The target is an ankyrin repeat-containing protein from Phytophthora, possibly a single domain of it. Its site is a mostly helical surface of aromatic, aliphatic and polar side chains, and the binder is a nanobody. All structures and binding effects described here are computed, not measured.

Target sequence: METPLLLRVKLALSPDFEAFPHVIQYVSDLLLPRTIDGAIYNDLHRIKKVYEPFLPRTVGAMDGAAARGRLDILQSLQSAHREGCSSAAFVGAAAHAHLDVIWWLNEFYESLARPAEMVNAAARNGHVQVVEFLRRKLNREELVSALEVATASGHRNVAELLRVKLIGD

Starting nanobody: QVKLQESGGGLVQPGESLTLSCAVSVRLSSLGIVGWYRQAPGKQREMVASIYLSGSTRYLDSVKGRFTVSRDNTKNTVKLQMNSLKPEDTAIYYCNAKEYDGLDKYQYWGQGTQVTVSS

Predicted structure:
């Protein structure tokens, strides 16, 4: 069973290539993404409908949905998506301050939480609320690392929050 | 301690509606997830409906489209509107709240209210 041709490949090739279906299929296959994950987490209905039977799903579907705050997509995937997610789902949700996604992930995928990586991602992006939410889970070395990240990223309010915690220790 | 008190249960005929209410002793904005579970005789307690602080909702598949969860932060109440009730919905319904301190979860339960849909 051959994968469906990308529409752009079909439209871009001249009619002279219609006699060479193997070449057309080969070019289309080279341009396809390696997984269906991106179509899932970007909610690209047409691409999902056409290519889902031909492309594998990975943890990247949930990881990408989590980073984008798409709790609706996460919930729709949970019953049918045996692949689950990776710790990148937590880190991505923290990077973009999606607290409801973090709570949802913690309900079902608790063992994948990585507080130090999550705080670093939030600190890099200036998300004070997430850093405040998670800083109590960090040891001193992890707090210093997050402070360095916040400072390097220019987020003085995050840096100040972390300094206060370090001095109080 | 967070205290939860349910009301609104009762005996109804199939196809009728009920509204369950849960009074919460703290500001709802301090709770990450609030909602409703139910337990039928001889069965495990199951999630029926949840509402997140963001307003996002989740429903058990068998009640989707018939039940609606909502929260009123001014009155500190969580409500479950149950329409088109079926005998299968007969259960004790429990209000539930999840409070998060970072990733640490603290869970609170009400005493439950009986909903009976006659067969």
């Amino acid at each position: 069973m051959e994968t469906p041709l990308l529409l752009r490949v079909k439209l871009a090739l001249s009619p002279d290539f219609e006699a060479f279906p193997h070449v057309i299929q080969y070019v289309s296959d080279l341009l396809l993404p390696r997984t269906i994950d991106g179509a899932i987490y970007n909610d690209l209905h047409r691409i999902k409908k056409v290519y889902e039977p031909f492309l594998p799903r990975t943890v990247g579907a949930m990881d990408g949905a989590a980073a984008r705050g798409r709790l609706d997509i996460l919930q729709s995937l949970q019953s049918a998506h045996r692949e689950g997610c990776s710790s990148a789902a937590f880190v991505g949700a923290a990077a973009h301050a999606h607290l409801d996604v973090i709570w949802w992930l913690n309900e079902f995928y608790e063992s994948l939480a990585r507080p130090a990586e999550m705080v670093n991602a939030a600190a890099r992006n200036g998300h004070v609320q997430v850093v405040e939410f998670l800083r109590r889970k960090l040891n001193r070395e992890e707090l210093v690392s997050a402070l360095e990240v916040a400072t390097a990223s220019g987020h003085r309010n995050v840096a100040e929050l972390l300094r206060v915690k370090l001095i109080g220790d | 301690q967070v205290k939860l008190q349910e009301s609104g249960g009762g005996l109804v005929q199939p196809g009728e509606s009920l509204t369950l209410s849960c009074a919460v002793s703290v500001r709802l904005s301090s709770l990450g997830i609030v909602g409703w579970y139910r337990q039928a005789p001889g069965k495990q307690r199951e999630m029926v409906a949840s509402i997140y602080l963001s307003g996002s909702t989740r429903y058990l598949d068998s009640v989707k489209g018939r039940f609606t969860v909502s929260r009123d932060n001014t009155k500190n109440t969580v409500k479950l509107q149950m329409n088109s009730l079926k005998p299968e919905d007969t259960a004790i319904y429990y209000c539930n709240a999840k409070e998060y301190d970072g990733l640490d979860k603290y869970q609170y339960w009400g005493q439950g209210t009986q909903v009976t849909v006659s067969s």

Residues are numbered sequentially along each chain, not by an antibody scheme. Every change is in the nanobody, whose binding loops are CDR1, CDR2 and CDR3, and each variant is built on and compared with the best design so far.

## Variant 1: Y52G and L103V

In CDR2, Tyr52 rests against target Leu71, Asp100 and Trp104. In CDR3, Leu103 contacts target Asn106 and Leu134, with a backbone hydrogen bond to Asn106. What happens when Y52G and L103V shrink both?

Result: Predicted binding is weaker, and no reliable binding geometry emerges. Lost packing is a plausible cause, but the two changes cannot be separated.

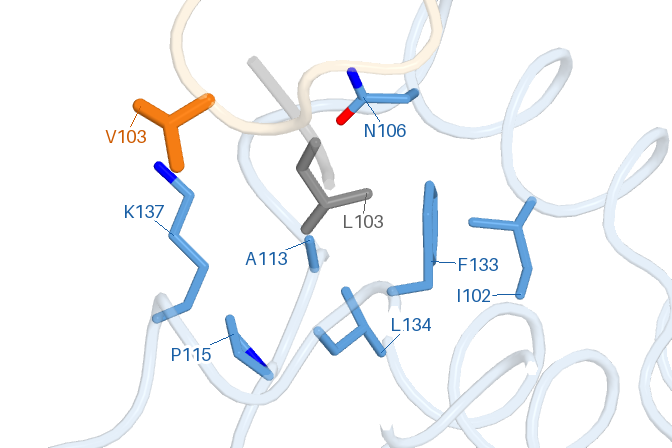
L103V laid onto the earlier design's pose, with the old side chain gray, the new one orange, and target residues including Asn106 and Leu134 blue. Only one of the repeated predictions is pictured each time, with dashes for its possible hydrogen bonds; the description keeps to bonds found in a majority of the models.

## Variant 2: Y52R

Can arginine, through Y52R, take the place of Tyr52 against target Leu71, Asp100 and Trp104?

Result: The change is predicted to be deleterious, leaving the nanobody's placement uncertain. Arginine could in principle pair with the aspartate, but probably suits the two hydrophobic neighbours less well.

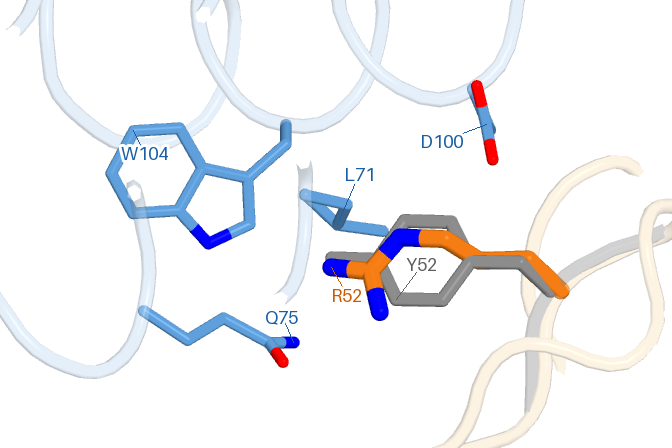
Y52R laid onto the earlier design's pose, near target Leu71, Asp100 and Trp104.

## Variant 3: L103T

How does L103T fare, putting a small polar residue where Leu103 meets target Asn106 and Leu134?

Result: It is expected to reduce affinity, and the complex cannot be modelled with confidence. Threonine, like valine, is shorter than leucine and branches near the backbone, so it may not reach the hydrophobic surface.

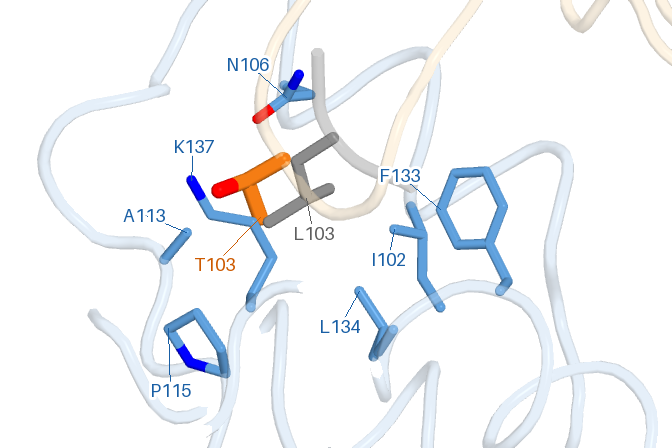
L103T with target Asn106, Phe133 and Leu134.

## Variant 4: Y52L

Y52L offers target Leu71, Asp100 and Trp104 an aliphatic side chain in place of the Tyr52 ring. What follows?

Result: The variant is inferior by the score, with no dependable pose. Hydrophobicity alone seems insufficient here.

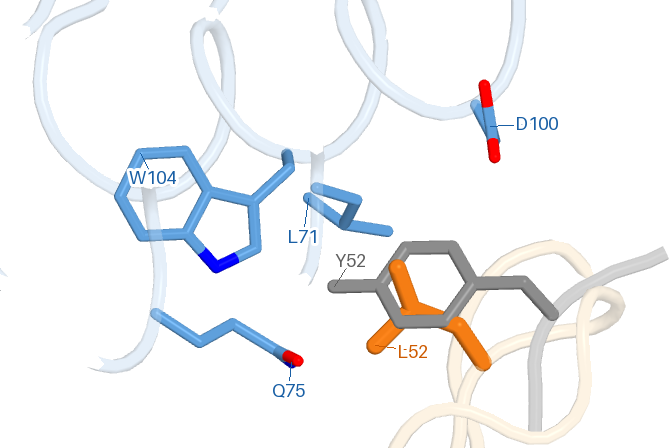
Y52L beside target Leu71, Asp100 and Trp104.

## Variant 5: I33P and Y52F

Ile33 in CDR1 grazes target Trp103, while Tyr52 contacts target Leu71, Asp100 and Trp104. What if I33P constrains the backbone and Y52F removes the hydroxyl?

Result: The pair is predicted to be deleterious, and its contacts are uncertain. Proline may distort CDR1, or the hydroxyl may matter; neither is tested alone.

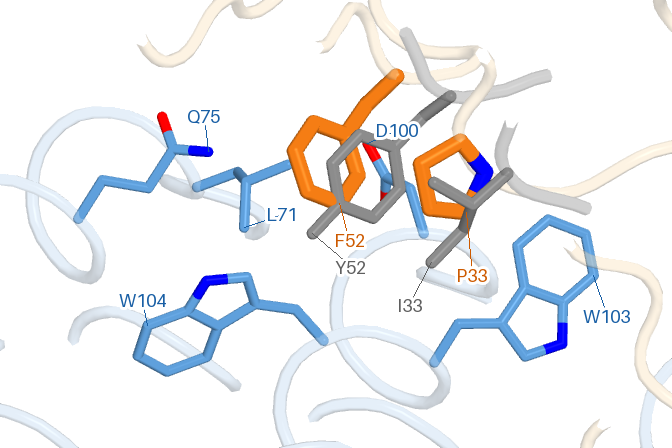
Y52F and I33P with target Asp100, Trp103 and Trp104.

## Variant 6: Y52M

With Y52M, how does flexible methionine compare with Tyr52 against target Leu71, Asp100 and Trp104?

Result: Predicted binding is weaker, again without a trustworthy pose. Taken with arginine and leucine, this suggests that the patch prefers tyrosine's flat ring, perhaps with its polar tip.

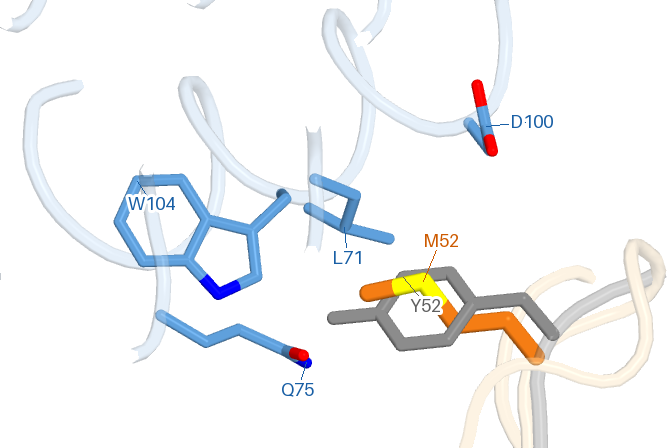
Y52M near target Leu71, Asp100 and Trp104.

## Variant 7: G32A

Gly32 in CDR1 only brushes target Trp103. What does the added methyl group of G32A do?

Result: It is expected to enhance affinity, and G32A is carried forward. Ala32 now packs against target Trp103. In CDR3, Tyr100 gains contact with target Asn106 and Phe133, and Leu103 with Phe133. The methyl probably fills a small gap and may help seat the neighbouring loop.

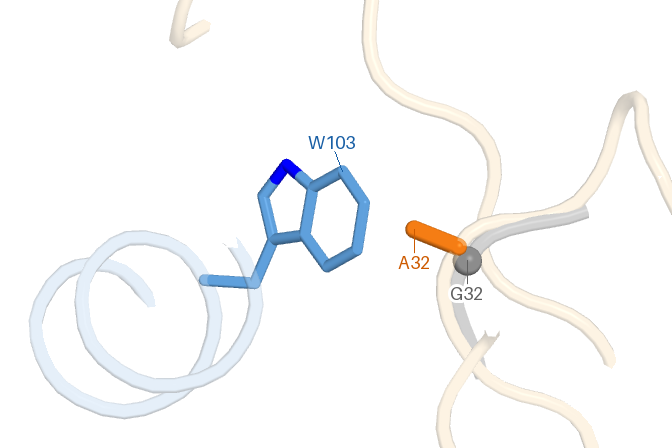
G32A beside target Trp103.

## Variant 8: L53P

Leu53 in CDR2 also leans on target Trp103. What is the effect of L53P?

Result: The change is predicted to be deleterious. Proline still meets the tryptophan, but binder Leu103 and Asp104 lose their packing with target Phe133 and Lys137, respectively. Its constrained backbone may shift how the nanobody sits.

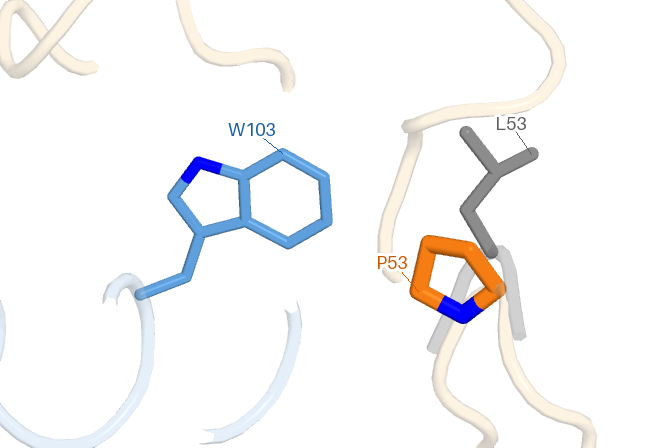
L53P beside target Trp103.

## Variant 9: Y100F

Tyr100 in CDR3 lies against target Trp103, Asn106 and Phe133 and hydrogen-bonds to the Trp103 backbone. Does removing its hydroxyl with Y100F matter?

Result: The change is predicted to be neutral, and Tyr100 stays. Phenylalanine loses the hydrogen bond but keeps the packing partners, so the ring appears to do most of the work. Binder Asp104 also stops packing against target Lys137, apparently at little cost.

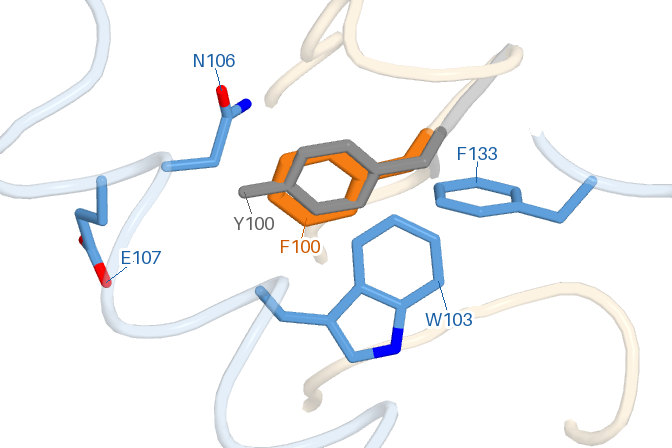
Y100F with target Trp103, Asn106 and Phe133.

## Variant 10: R58K

Arg58 in CDR2 lies along target Gln75, Trp104 and Phe108. What happens when R58K keeps the charge but alters the shape?

Result: Predicted binding is weaker. Lysine retains only a glancing contact with target Gln75, suggesting that packing matters more here than positive charge.

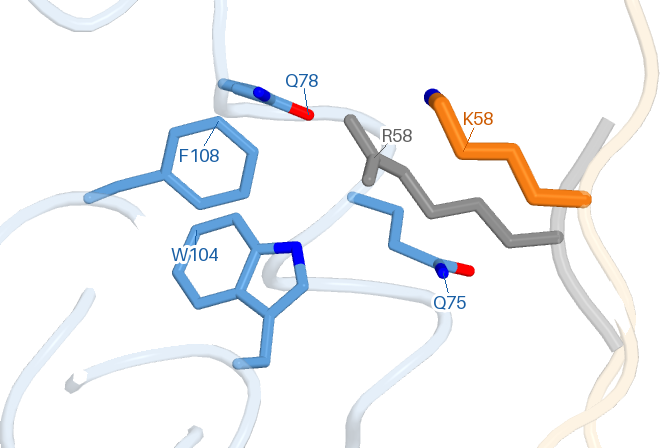
R58K with target Gln75, Trp104 and Phe108.

## Variant 11: G102F

Gly102 in CDR3 lightly touches target Phe133 and Lys137. What comes of adding an aromatic ring with G102F?

Result: The variant is far inferior by the score and has no reliable placement. The ring may lack room, or the loop may need glycine's backbone freedom.

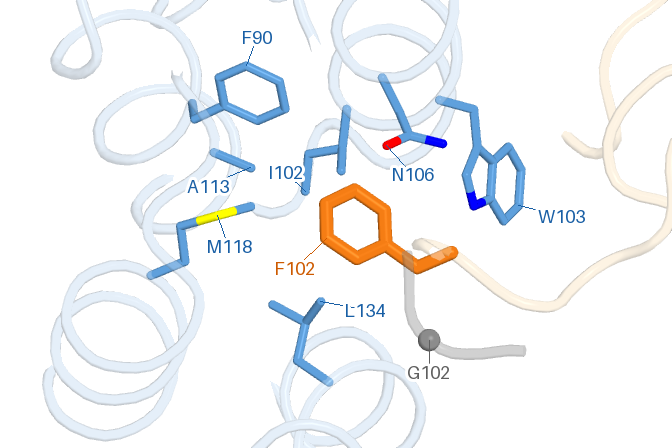
G102F with target Trp103, Asn106, Met118 and Leu134.

## Variant 12: G102M

How does G102M, with a slimmer side chain, fare where Gly102 skims target Phe133 and Lys137?

Result: It is expected to reduce affinity sharply, and no convincing complex emerges. Both rigid and flexible bulk are disfavoured, which points to a need for glycine, although small replacements are untested.

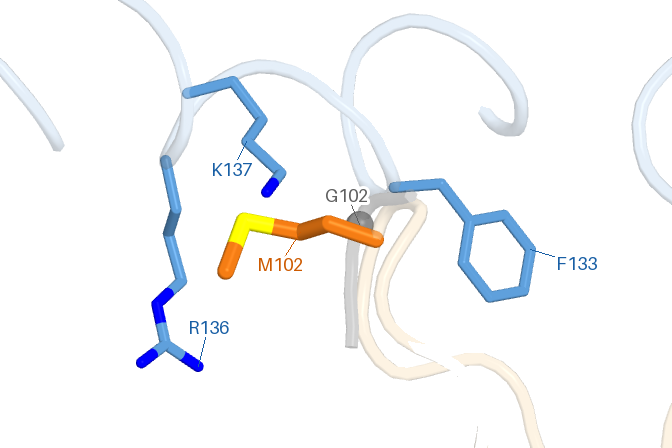
G102M near target Phe133, Arg136 and Lys137.

## Variant 13: L53E

What if L53E places a negative charge where Leu53 rests on target Trp103?

Result: Predicted binding is weaker. Glutamate hardly contacts the tryptophan, probably because a carboxylate favours water over an aromatic face.

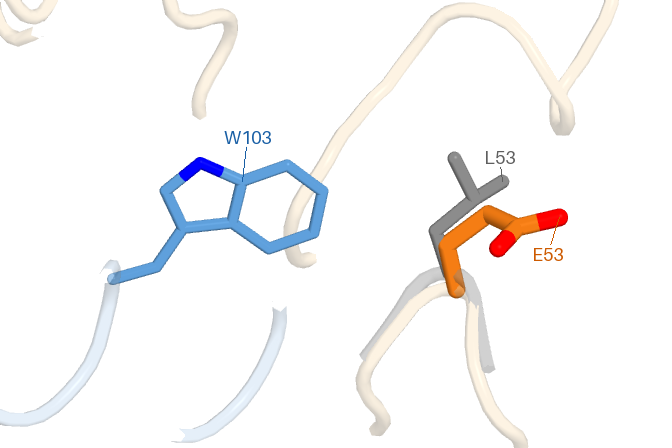
L53E beside target Trp103.

## Variant 14: I33Y and T57A

Ile33 grazes target Trp103 and Glu107, and Thr57 in CDR2 grazes target Gln75. What follows when I33Y enlarges one and T57A trims the other?

Result: Together they are predicted to be strongly deleterious, leaving the pose unresolved. Tyrosine may crowd the interface, but T57A could also contribute.

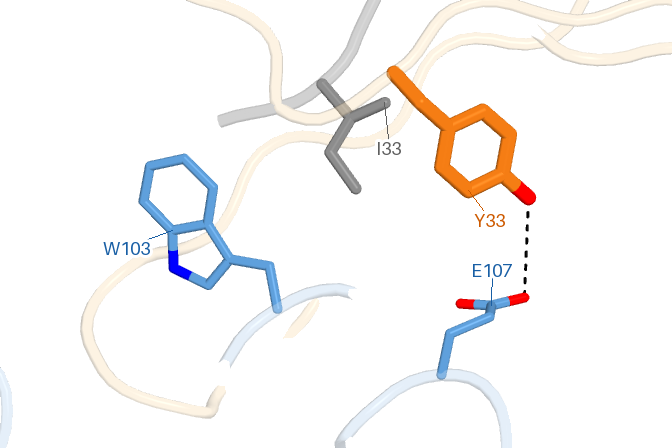
I33Y with target Trp103 and Glu107.

## Variant 15: R58M

R58M removes the charge where Arg58 contacts target Gln75, Trp104 and Phe108. How does it compare?

Result: Predicted binding is stronger, so R58M joins G32A. Met58 fits against target Leu71, Gln75 and Trp104, and binder Tyr59 gains a backbone hydrogen bond to Gln75, though Asp104 loses its packing with target Lys137. An uncharged chain probably suits this partly hydrophobic patch better than arginine or lysine.

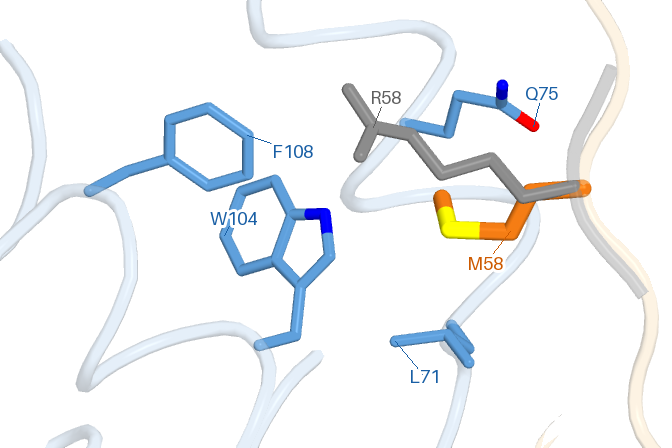
R58M with target Leu71, Gln75, Trp104 and Phe108.

## Variant 16: L31I and D104Q

Leu31 in CDR1 has no lasting target contact, whereas Asp104 in CDR3 forms a salt bridge with target Lys137. What do L31I and D104Q do together?

Result: The pair is predicted to be beneficial, and both are kept. Neither new residue consistently touches the target. Instead, binder Asp101 takes up a salt bridge with target Lys137, and Leu103 reaches target Met118. CDR3 may settle into a better fit, but neither change can be credited alone.

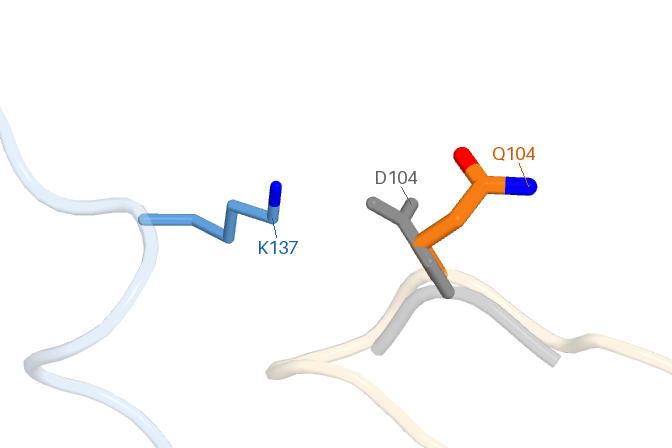
D104Q with target Lys137.

## Variant 17: S54N and M58R

Ser54 in CDR2 hydrogen-bonds to target Asp100, and Met58 now rests on target Gln75 and Trp104. What happens when S54N accompanies a return to arginine, M58R?

Result: Predicted binding is much weaker, and neither change is kept. Asn54 keeps the hydrogen bond and adds packing with target Asp100, while Arg58 lies against target Phe108 instead. The backbone hydrogen bond to target Gln75 passes from binder Tyr59 to Thr57. In CDR3, Asp101 loses its bridge to target Lys137, and Leu103 trades target Phe133 for Asn106. Losing methionine probably contributes, given variant 15, but the share due to S54N is unknown.

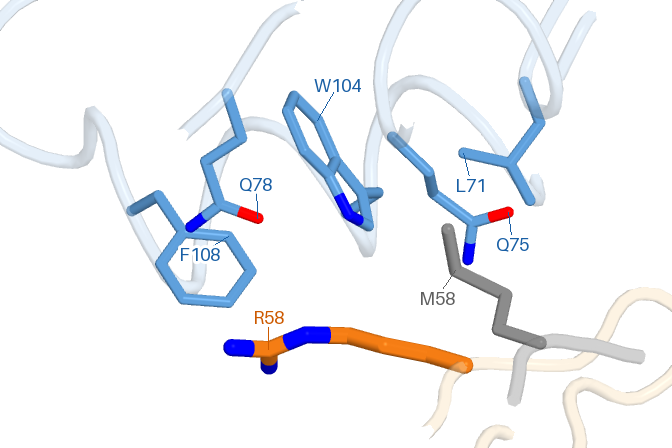
M58R with target Gln75, Trp104 and Phe108.

## What does this target want from a binder?

The best design overall is variant 16, carrying L31I, G32A, R58M and D104Q. Its predicted binding is much stronger than that of the start, and its interface is modelled with moderate confidence.

Final nanobody: QVKLQESGGGLVQPGESLTLSCAVSVRLSSIAIVGWYRQAPGKQREMVASIYLSGSTMYLDSVKGRFTVSRDNTKNTVKLQMNSLKPEDTAIYYCNAKEYDGLQKYQYWGQGTQVTVSS

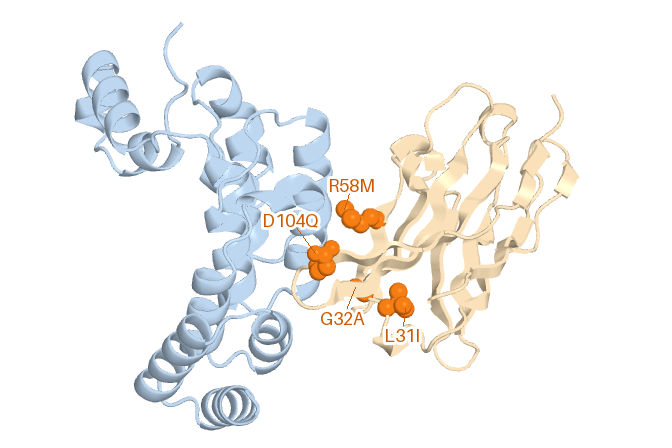
The whole final complex, with the target pale blue, the binder pale orange and side chains that differ from the start as orange spheres.

The predictions favour nonpolar packing around target Trp103, supplied by a small Ala32, aliphatic Leu53, Tyr52, and either tyrosine or phenylalanine at binder position 100. On one side, they favour uncharged Met58 against target Gln75 and Trp104. On the other, they favour Leu103 reaching the hydrophobic patch of target Pro115, Met118, Phe133 and Leu134.

Polar contacts complete the modelled interface, though their individual value is untested. Binder Ser54 and Ser56 hydrogen-bond to target Asp100, and the Tyr59 backbone to target Gln75. Binder Asp101 pairs with target Arg136 and Lys137, and binder Lys105 with target Glu107.

In the binder, the predictions argue against replacing Tyr52, shortening Leu103, putting proline or glutamate at 53, or placing a positive charge at 58, and strongly against bulk at Gly102. Keeping Ile33 is prudent, although its replacements appear only alongside other changes.